A nanobody against a DUF397 domain-containing protein

A glutamate in a short loop between two strands marked one side of the binding site on this target, a DUF397 domain-containing protein from Streptomycetaceae. A valine and a leucine flanked that loop, and a helix and the loop following it completed the site. Every structure here was a computed model, and every outcome a prediction rather than a measurement.

Target sequence: MADETKMNTLKALLAADLSEARWTKSDFSGGSPNDCLEVTAVEGLGYVLRHSVLTEHRIPLTTSEYEAYVKGVQAGQPGLMPNL

Starting nanobody: DVQLVESGGGLVQPGGSLRLSCAASGFTDGIITWGWFRQAPGKEREFIGAINIRNDRTFYAVSVKGRFTISRDNSKNTLYLQMNSLRPEDTAVYYCAALAMDPENGKPEYYWGQGTLVTVSS

Structure prediction before any mutation:
């Protein structure tokens, strides 16, 4: 059974007008402005990730989904971290 | 646990205006985000806009940017959708929706009104 709550939230995140959103990118992207994953929060719903060049390609995440991703990276989880 | 009742739908000419209301009752203290969706015949439900209860910031779908405004009246537990510059493509059933924490399981759930029909036609 599909999670209707999650689906509605993801659809809302994709539909939202983010033209004036504050997009955050890693400070380590400073050597190339076109080499960044960008993230913005939509408070009360979740987060939207986008490519800094292909800005129409967006990934919506619920709050819990984004938090799980961040925790995995913070823990150094294999598969989330670069090889080497 | 949250009950929502919409009102204010009707027939309006292109270029006209209409204000929808959504009265909330029940366990309204758990609402996180309160807003509107719509569904036109044969189409998927579409997000319109919402207000974050904690900070009163609003956000809107690209499809309605600049034409629709969401506000609320806390003393009446009522959310409003002001629709201006209406177009035939705005014709749909409009649903009030609240994303709220379910106090029994601690998970967010959507609560929906019955819907109110808006028809934009000359």
């Amino acid at each position: 059974m599909a999670d209707e709550t999650k689906m509605n939230t993801l659809k809302a995140l994709l539909a939202a007008d983010l033209s004036e959103a504050r997009w955050t990118k890693s400070d380590f992207s400073g050597g190339s402005p076109n080499d960044c994953l960008e993230v913005t929060a939509v408070e009360g719903l979740g987060y939207v990730l986008r490519h800094s060049v292909l800005t129409e390609h967006r990934i919506p995440l619920t709050t819990s989904e984004y938090e799980a991703y961040v925790k995995g990276v913070q823990a150094g989880q294999p598969g989330l971290m670069p090889n080497l | 646990d949250v009950q929502l009742v919409e009102s204010g739908g009707g027939l309006v000419q292109p270029g006209g205006s209409l204000r929808l209301s959504c009265a909330a009752s029940g366990f309204t203290d758990g609402i996180i985000t309160w807003g509107w969706f719509r569904q036109a015949p044969g189409k998927e439900r579409e997000f319109i806009g919402a207000i974050n209860i904690r900070n009163d910031r609003t956000f809107y779908a690209v499809s309605v940017k600049g034409r629709f405004t969401i506000s609320r009246d806390n003393s009446k537990n009522t959310l409003y959708l002001q629709m201006n510059s209406l177009r035939p493509e705005d014709t749909a059933v409009y649903y009030c929706a609240a994303l709220a924490m379910d106090p029994e399981n601690g998970k967010p759930e959507y609560y929906w009104g019955q819907g109110t029909l808006v028809t934009v036609s000359s």

Residues were numbered sequentially along each chain, not by an antibody scheme. The binder's CDR1 and CDR2 met the target from Val42 to Leu45, around the glutamate, Glu43. CDR3 lay against the helix at Thr5, Asn8 and Thr9, while the framework reached from Asn8 to Ser19. The starting design served as the first running best.

The first step was Pro108→Phe in CDR3, where the proline only grazed target Thr5. The variant was predicted to bind worse and could not be placed reliably. So faint a contact did not explain the loss, though proline's rigidity may have supported the loop.

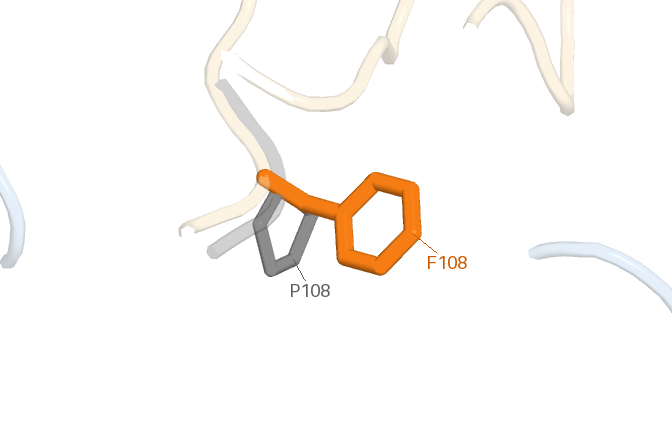
Binder Pro108→Phe, with the old side chain gray and the new one orange; target residues, blue in close-ups, were too distant to draw. Each close-up shows one of several predicted models, with close polar atoms joined by dashes; a bond that most other predictions lack is treated as absent in the text.

Tyr110→Arg replaced a CDR3 ring that rested against target Thr5 and Asn8 and hydrogen-bonded to Thr9. Predicted binding was far weaker, with no dependable pose. A flexible, charged chain was probably a poor substitute for a broad ring against the helix.

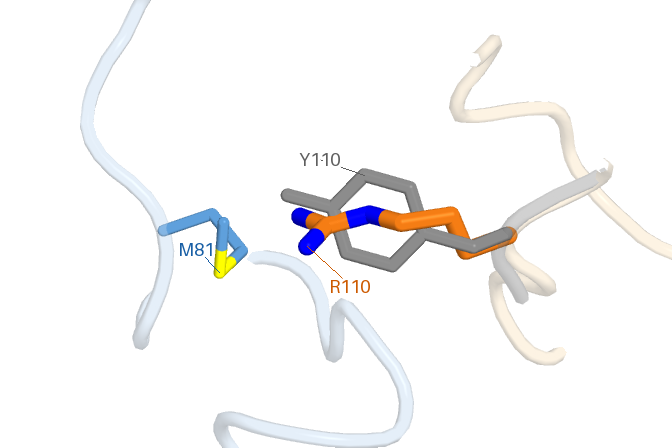
Binder Tyr110→Arg with target Met81, the old binder overlaid on the new pose.

Phe59→Tyr added a hydroxyl to the CDR2 ring touching target Val42 and Leu45. The variant performed about the same in silico and was not kept. Tyrosine retained Val42 and exchanged the Leu45 contact for a hydrogen bond to the Glu43 backbone, while binder Phe47 gained contact with target Ala16. The gains and loss may have cancelled.

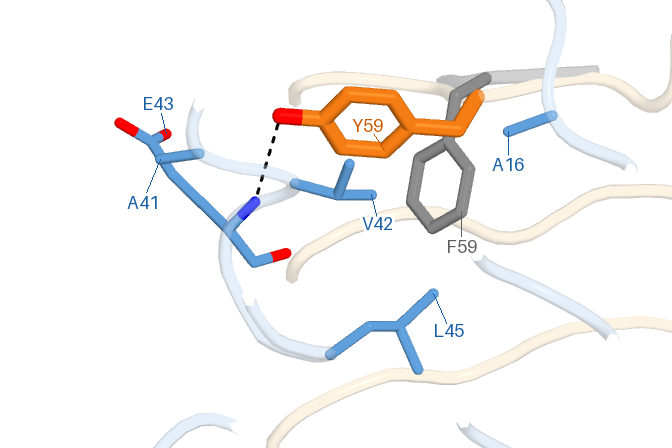
Binder Phe59→Tyr with target Ala16, Val42, Glu43 and Leu45.

Asn55→Asp altered a CDR2 amide that hydrogen-bonded to target Glu43. This edit was expected to hurt greatly. No reliable complex emerged, but replacing a hydrogen-bond donor with a carboxylate beside a glutamate plausibly caused repulsion.

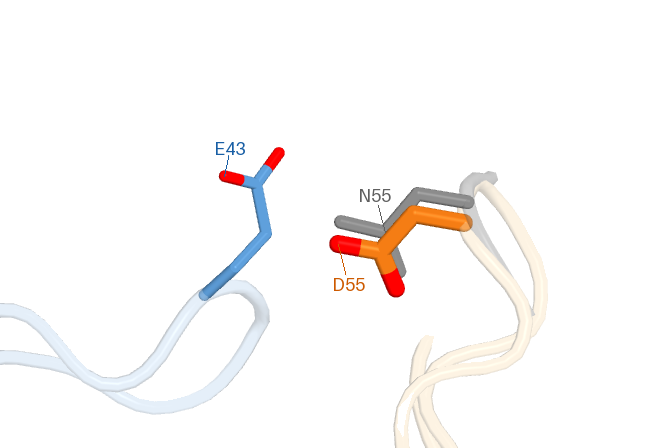
Binder Asn55→Asp with target Glu43.

Pro108→Met/Glu109→Asn/Tyr110→Asn changed three CDR3 neighbors. The proline had brushed target Thr5, the glutamate had hydrogen-bonded to it, and the tyrosine had engaged Thr5, Asn8 and Thr9. The design was predicted to bind far worse, and its placement was uncertain. Losing the ring was a likely contributor, although the edits were not separated.

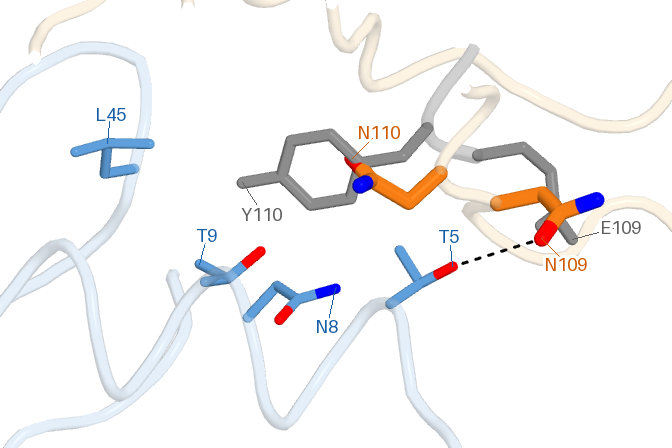
Binder Glu109→Asn/Tyr110→Asn with target Thr5, Asn8, Thr9 and Leu45.

Phe59→Asn put an amide where the ring had met target Val42 and Leu45. It underperformed the running best in silico and gave no trustworthy pose. A small polar group presumably covered this hydrophobic patch poorly.

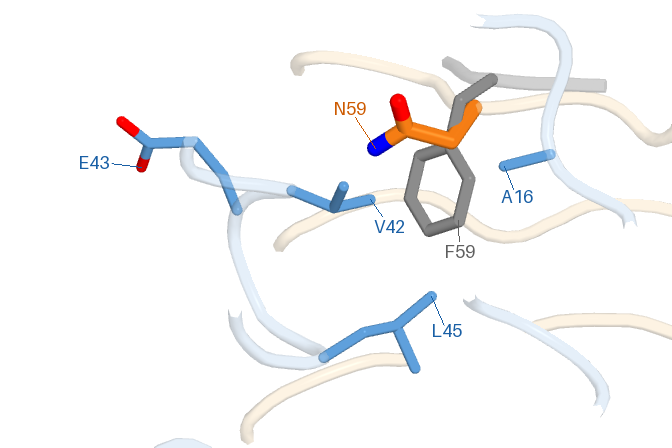
Binder Phe59→Asn with target Ala16, Val42, Glu43 and Leu45.

Glu109→Leu replaced the side chain hydrogen-bonded to target Thr5. Predicted binding was essentially unchanged, so the glutamate stayed. Leucine scarcely reached Thr5, suggesting that the hydrogen bond was worth little, as is common where water competes for polar groups.

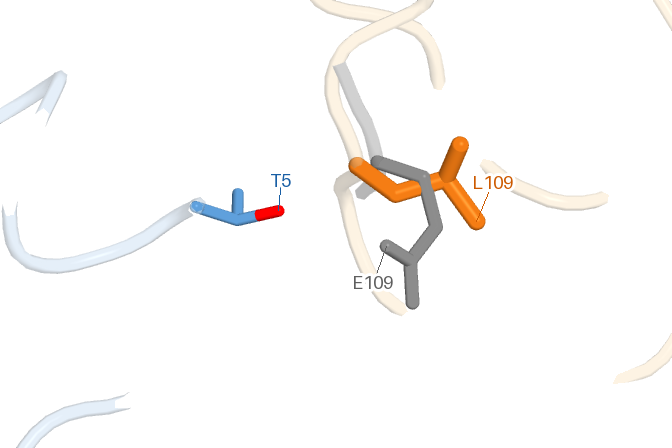
Binder Glu109→Leu with target Thr5.

Thr33→Val/Asn52→Leu/Tyr110→Glu involved all three CDRs. The threonine had bonded to the target's Gly44 backbone and touched Leu45, the asparagine had lain against Glu43 and bonded to its backbone, and the tyrosine had covered the helix. Together the edits were expected to hurt severely. No pose was credible; removing two backbone partners, the ring, or both could have been responsible.

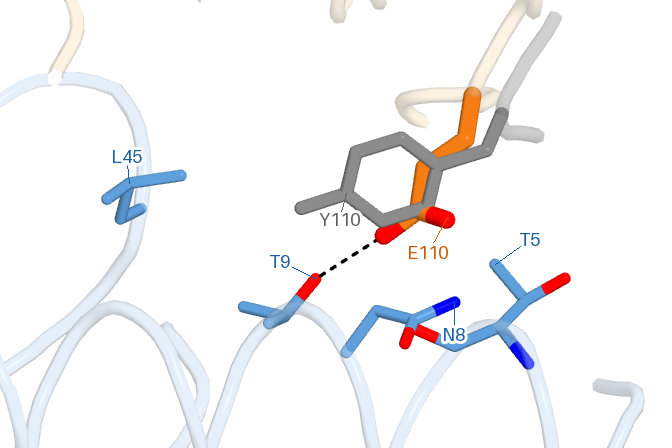
Binder Tyr110→Glu with target Thr5, Asn8, Thr9 and Leu45.

In Ile32→Leu/Asn52→Asp/Asn55→Phe, the isoleucine had contacted target Gly44, and both asparagines had hydrogen-bonded to Glu43. This variant was predicted to bind much more weakly, and its contacts were unresolved. Losing two donors while adding an acid near Glu43 offered one possible explanation.

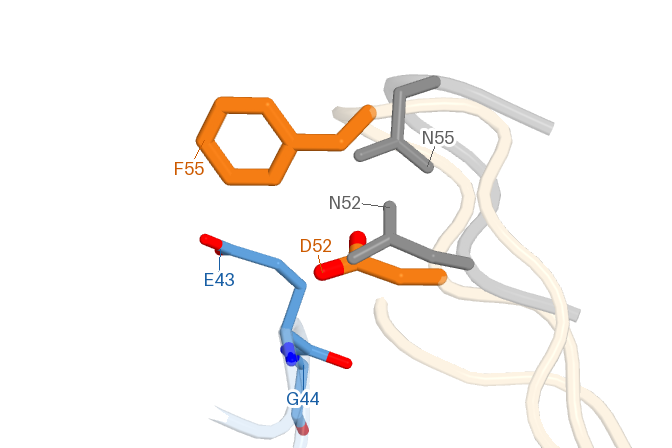
Binder Asn52→Asp/Asn55→Phe with target Glu43 and Gly44.

Phe59→Leu/Leu99→Val/Tyr110→His altered the rings on the target's hydrophobic patch and helix, along with a CDR3 leucine that skimmed Thr5, Thr9, Gly44 and Leu45. It underperformed badly in silico, leaving the starting design as the running best. The pose was uncertain, but three smaller side chains may have left the interface underfilled.

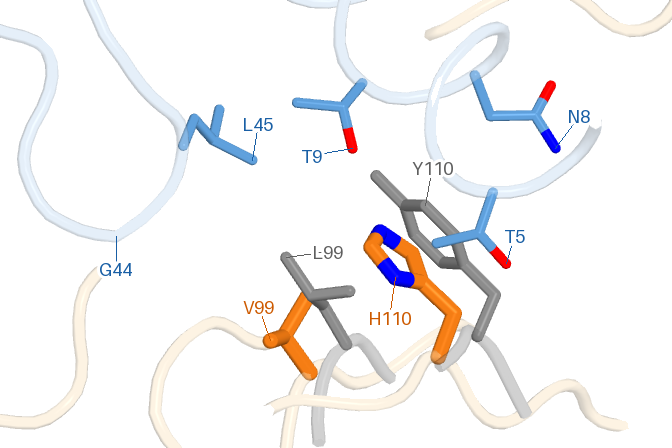
Binder Leu99→Val/Tyr110→His with target Thr5, Asn8, Thr9, Gly44 and Leu45.

Thr33→Asn changed the CDR1 residue that bonded to the target's Gly44 backbone and touched Leu45. The variant was predicted to bind better and became the running best. Asn33 lay against Gly44 and hydrogen-bonded to the backbones of both Glu43 and Gly44, so the amide's longer reach probably suited this loop. Meanwhile binder Tyr110 lost its bond to target Thr9 and gained a backbone hydrogen bond to Thr5.

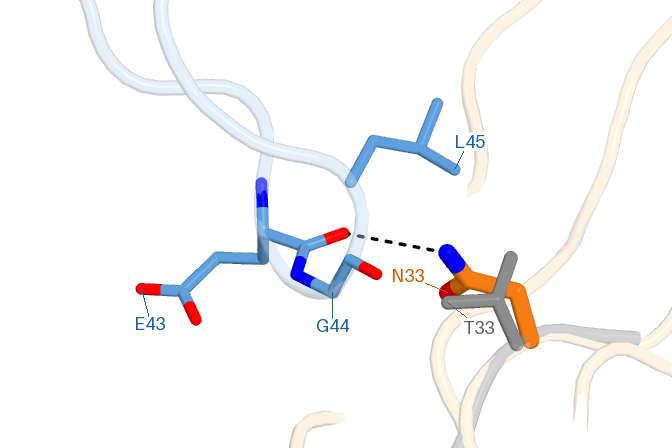
Binder Thr33→Asn with target Glu43, Gly44 and Leu45.

Asn33→Lys/Asn55→Lys/Glu109→His was made on that design, in which Asn33 held the target loop's backbone, Asn55 only grazed Glu43, and Glu109 bonded to Thr5. Predicted binding was far worse, without a convincing pose. Although lysines might seem to complement Glu43, a long charged chain at binder position 33 may not have fitted so near the backbone. The other edits could also have contributed.

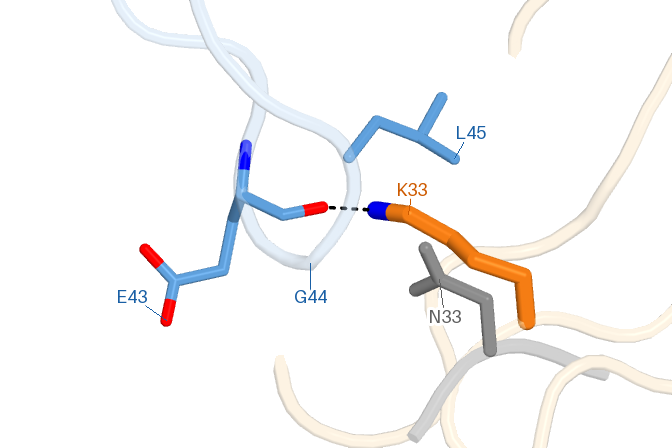
Binder Asn33→Lys with target Glu43, Gly44 and Leu45.

Tyr110→Trp enlarged the residue that lay against target Thr5 and Asn8 and made a backbone hydrogen bond to Thr5. This design was predicted to bind more tightly, and Trp110 was carried forward with Asn33. Tryptophan kept both Thr5 interactions, traded Asn8 for Leu45 and hydrogen-bonded to Thr9; binder Asn33 also came against Leu45. The larger indole apparently bridged helix and strand while still offering a donor.

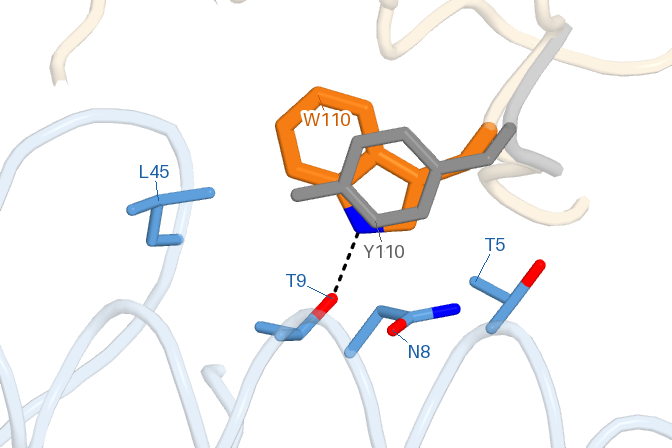
Binder Tyr110→Trp with target Thr5, Asn8, Thr9 and Leu45.

Next came Asn33→Arg/Asn55→Phe/Pro108→Ala. In the running best, Asn33 bonded to the target's Glu43 backbone and touched Leu45, Asn55 again bonded to Glu43, and Pro108 brushed Thr5. The combination was expected to hurt substantially and yielded no dependable structure. Crowding at the loop, lost hydrogen bonds or a looser CDR3 might each have played a part.

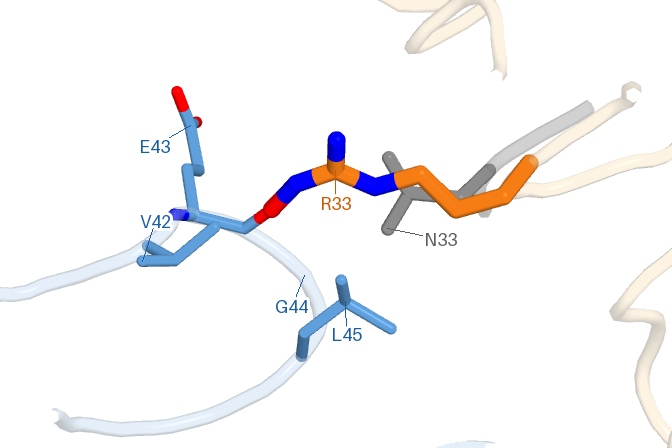
Binder Asn33→Arg with target Val42, Glu43, Gly44 and Leu45.

Asn33→Glu/Phe59→Ser/Glu109→Ala replaced the asparagine at target Glu43 and Leu45, the ring on Val42 and Leu45, and the hydrogen-bond partner of Thr5. The result was predicted to bind far more weakly. With no reliable pose, an acid near Glu43 and an uncovered hydrophobic patch were only plausible causes.

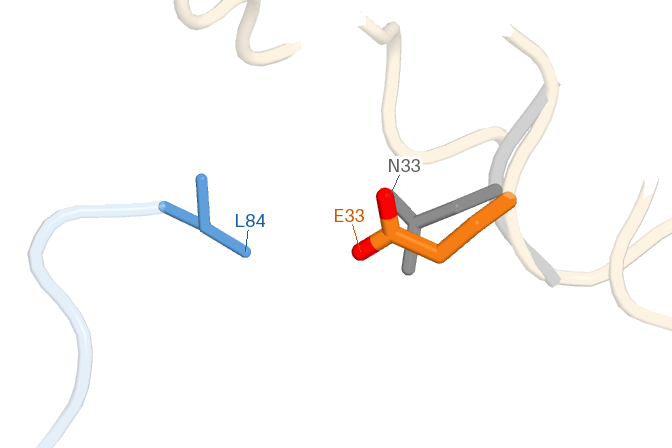
Binder Asn33→Glu with target Leu84, the old binder overlaid on the new pose.

Asn55→His/Phe59→Ile/Glu109→Thr changed the amide bonded to target Glu43, the ring on Val42 and Leu45, and the acid bonded to Thr5. It outperformed the running best in silico, and all three edits were kept. His55 rested against Glu43, Ile59 met Ala16 and Val42, and Thr109 hardly reached Thr5. Elsewhere, binder Arg57 formed a salt bridge with target Glu43, and binder Asn33 regained contact with Gly44. A better fit around the loop may have accounted for the gain, but no single edit could be credited.

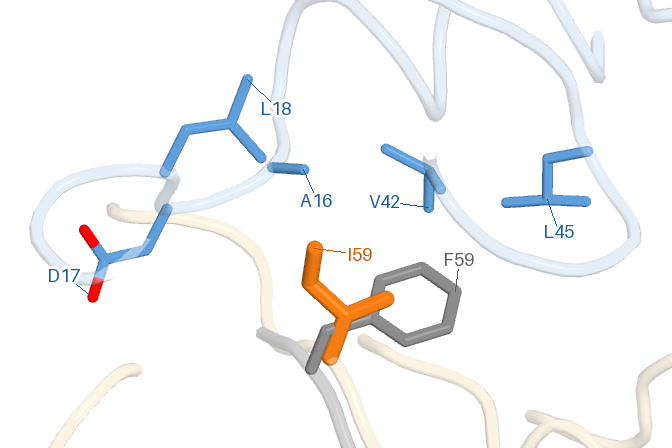
Binder Phe59→Ile with target Ala16, Asp17, Leu18, Val42 and Leu45.

The best design overall carried Thr33→Asn/Asn55→His/Phe59→Ile/Glu109→Thr/Tyr110→Trp. It was predicted to bind far better than the start, and its interface was modeled with confidence.

Final nanobody: DVQLVESGGGLVQPGGSLRLSCAASGFTDGIINWGWFRQAPGKEREFIGAINIRHDRTIYAVSVKGRFTISRDNSKNTLYLQMNSLRPEDTAVYYCAALAMDPENGKPTWYWGQGTLVTVSS

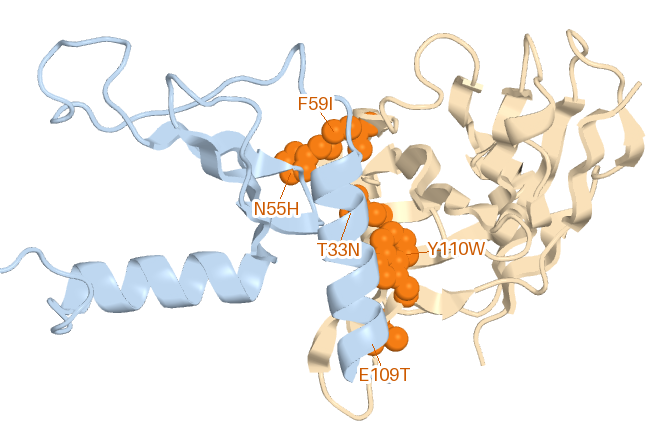
The final complex, with the target pale blue, the binder pale orange and side chains differing from the start as orange spheres.

The predictions favored a binder with a large aromatic at position 110, preferably tryptophan, spanning target Thr5, Thr9 and Leu45, and a compact amide at 33 to join Asn52 in bonding to the Glu43 backbone. They also favored a substantial nonpolar surface at 59 against target Val42, and asparagine or histidine at 55 beside Glu43, whose charge Arg57 paired in the best design. Binder position 109 appeared tolerant.

The unedited framework supplied the rest of the modeled interface. Its Glu44, Arg45 and Lys65 formed salt bridges with target Lys11, Glu4 and Asp17, respectively. Its Phe37, Phe47 and Trp112 lined the helix, and its Tyr60 and Val62 made backbone hydrogen bonds with target Asp17 and Ala15.

The predictions disfavored aspartate at binder position 55, asparagine at 59, phenylalanine at 108 and arginine at 110. Charged residues at 33, loss of the amide at 52 and smaller residues at 110 also looked unfavorable, although these were seen only in combination with other edits.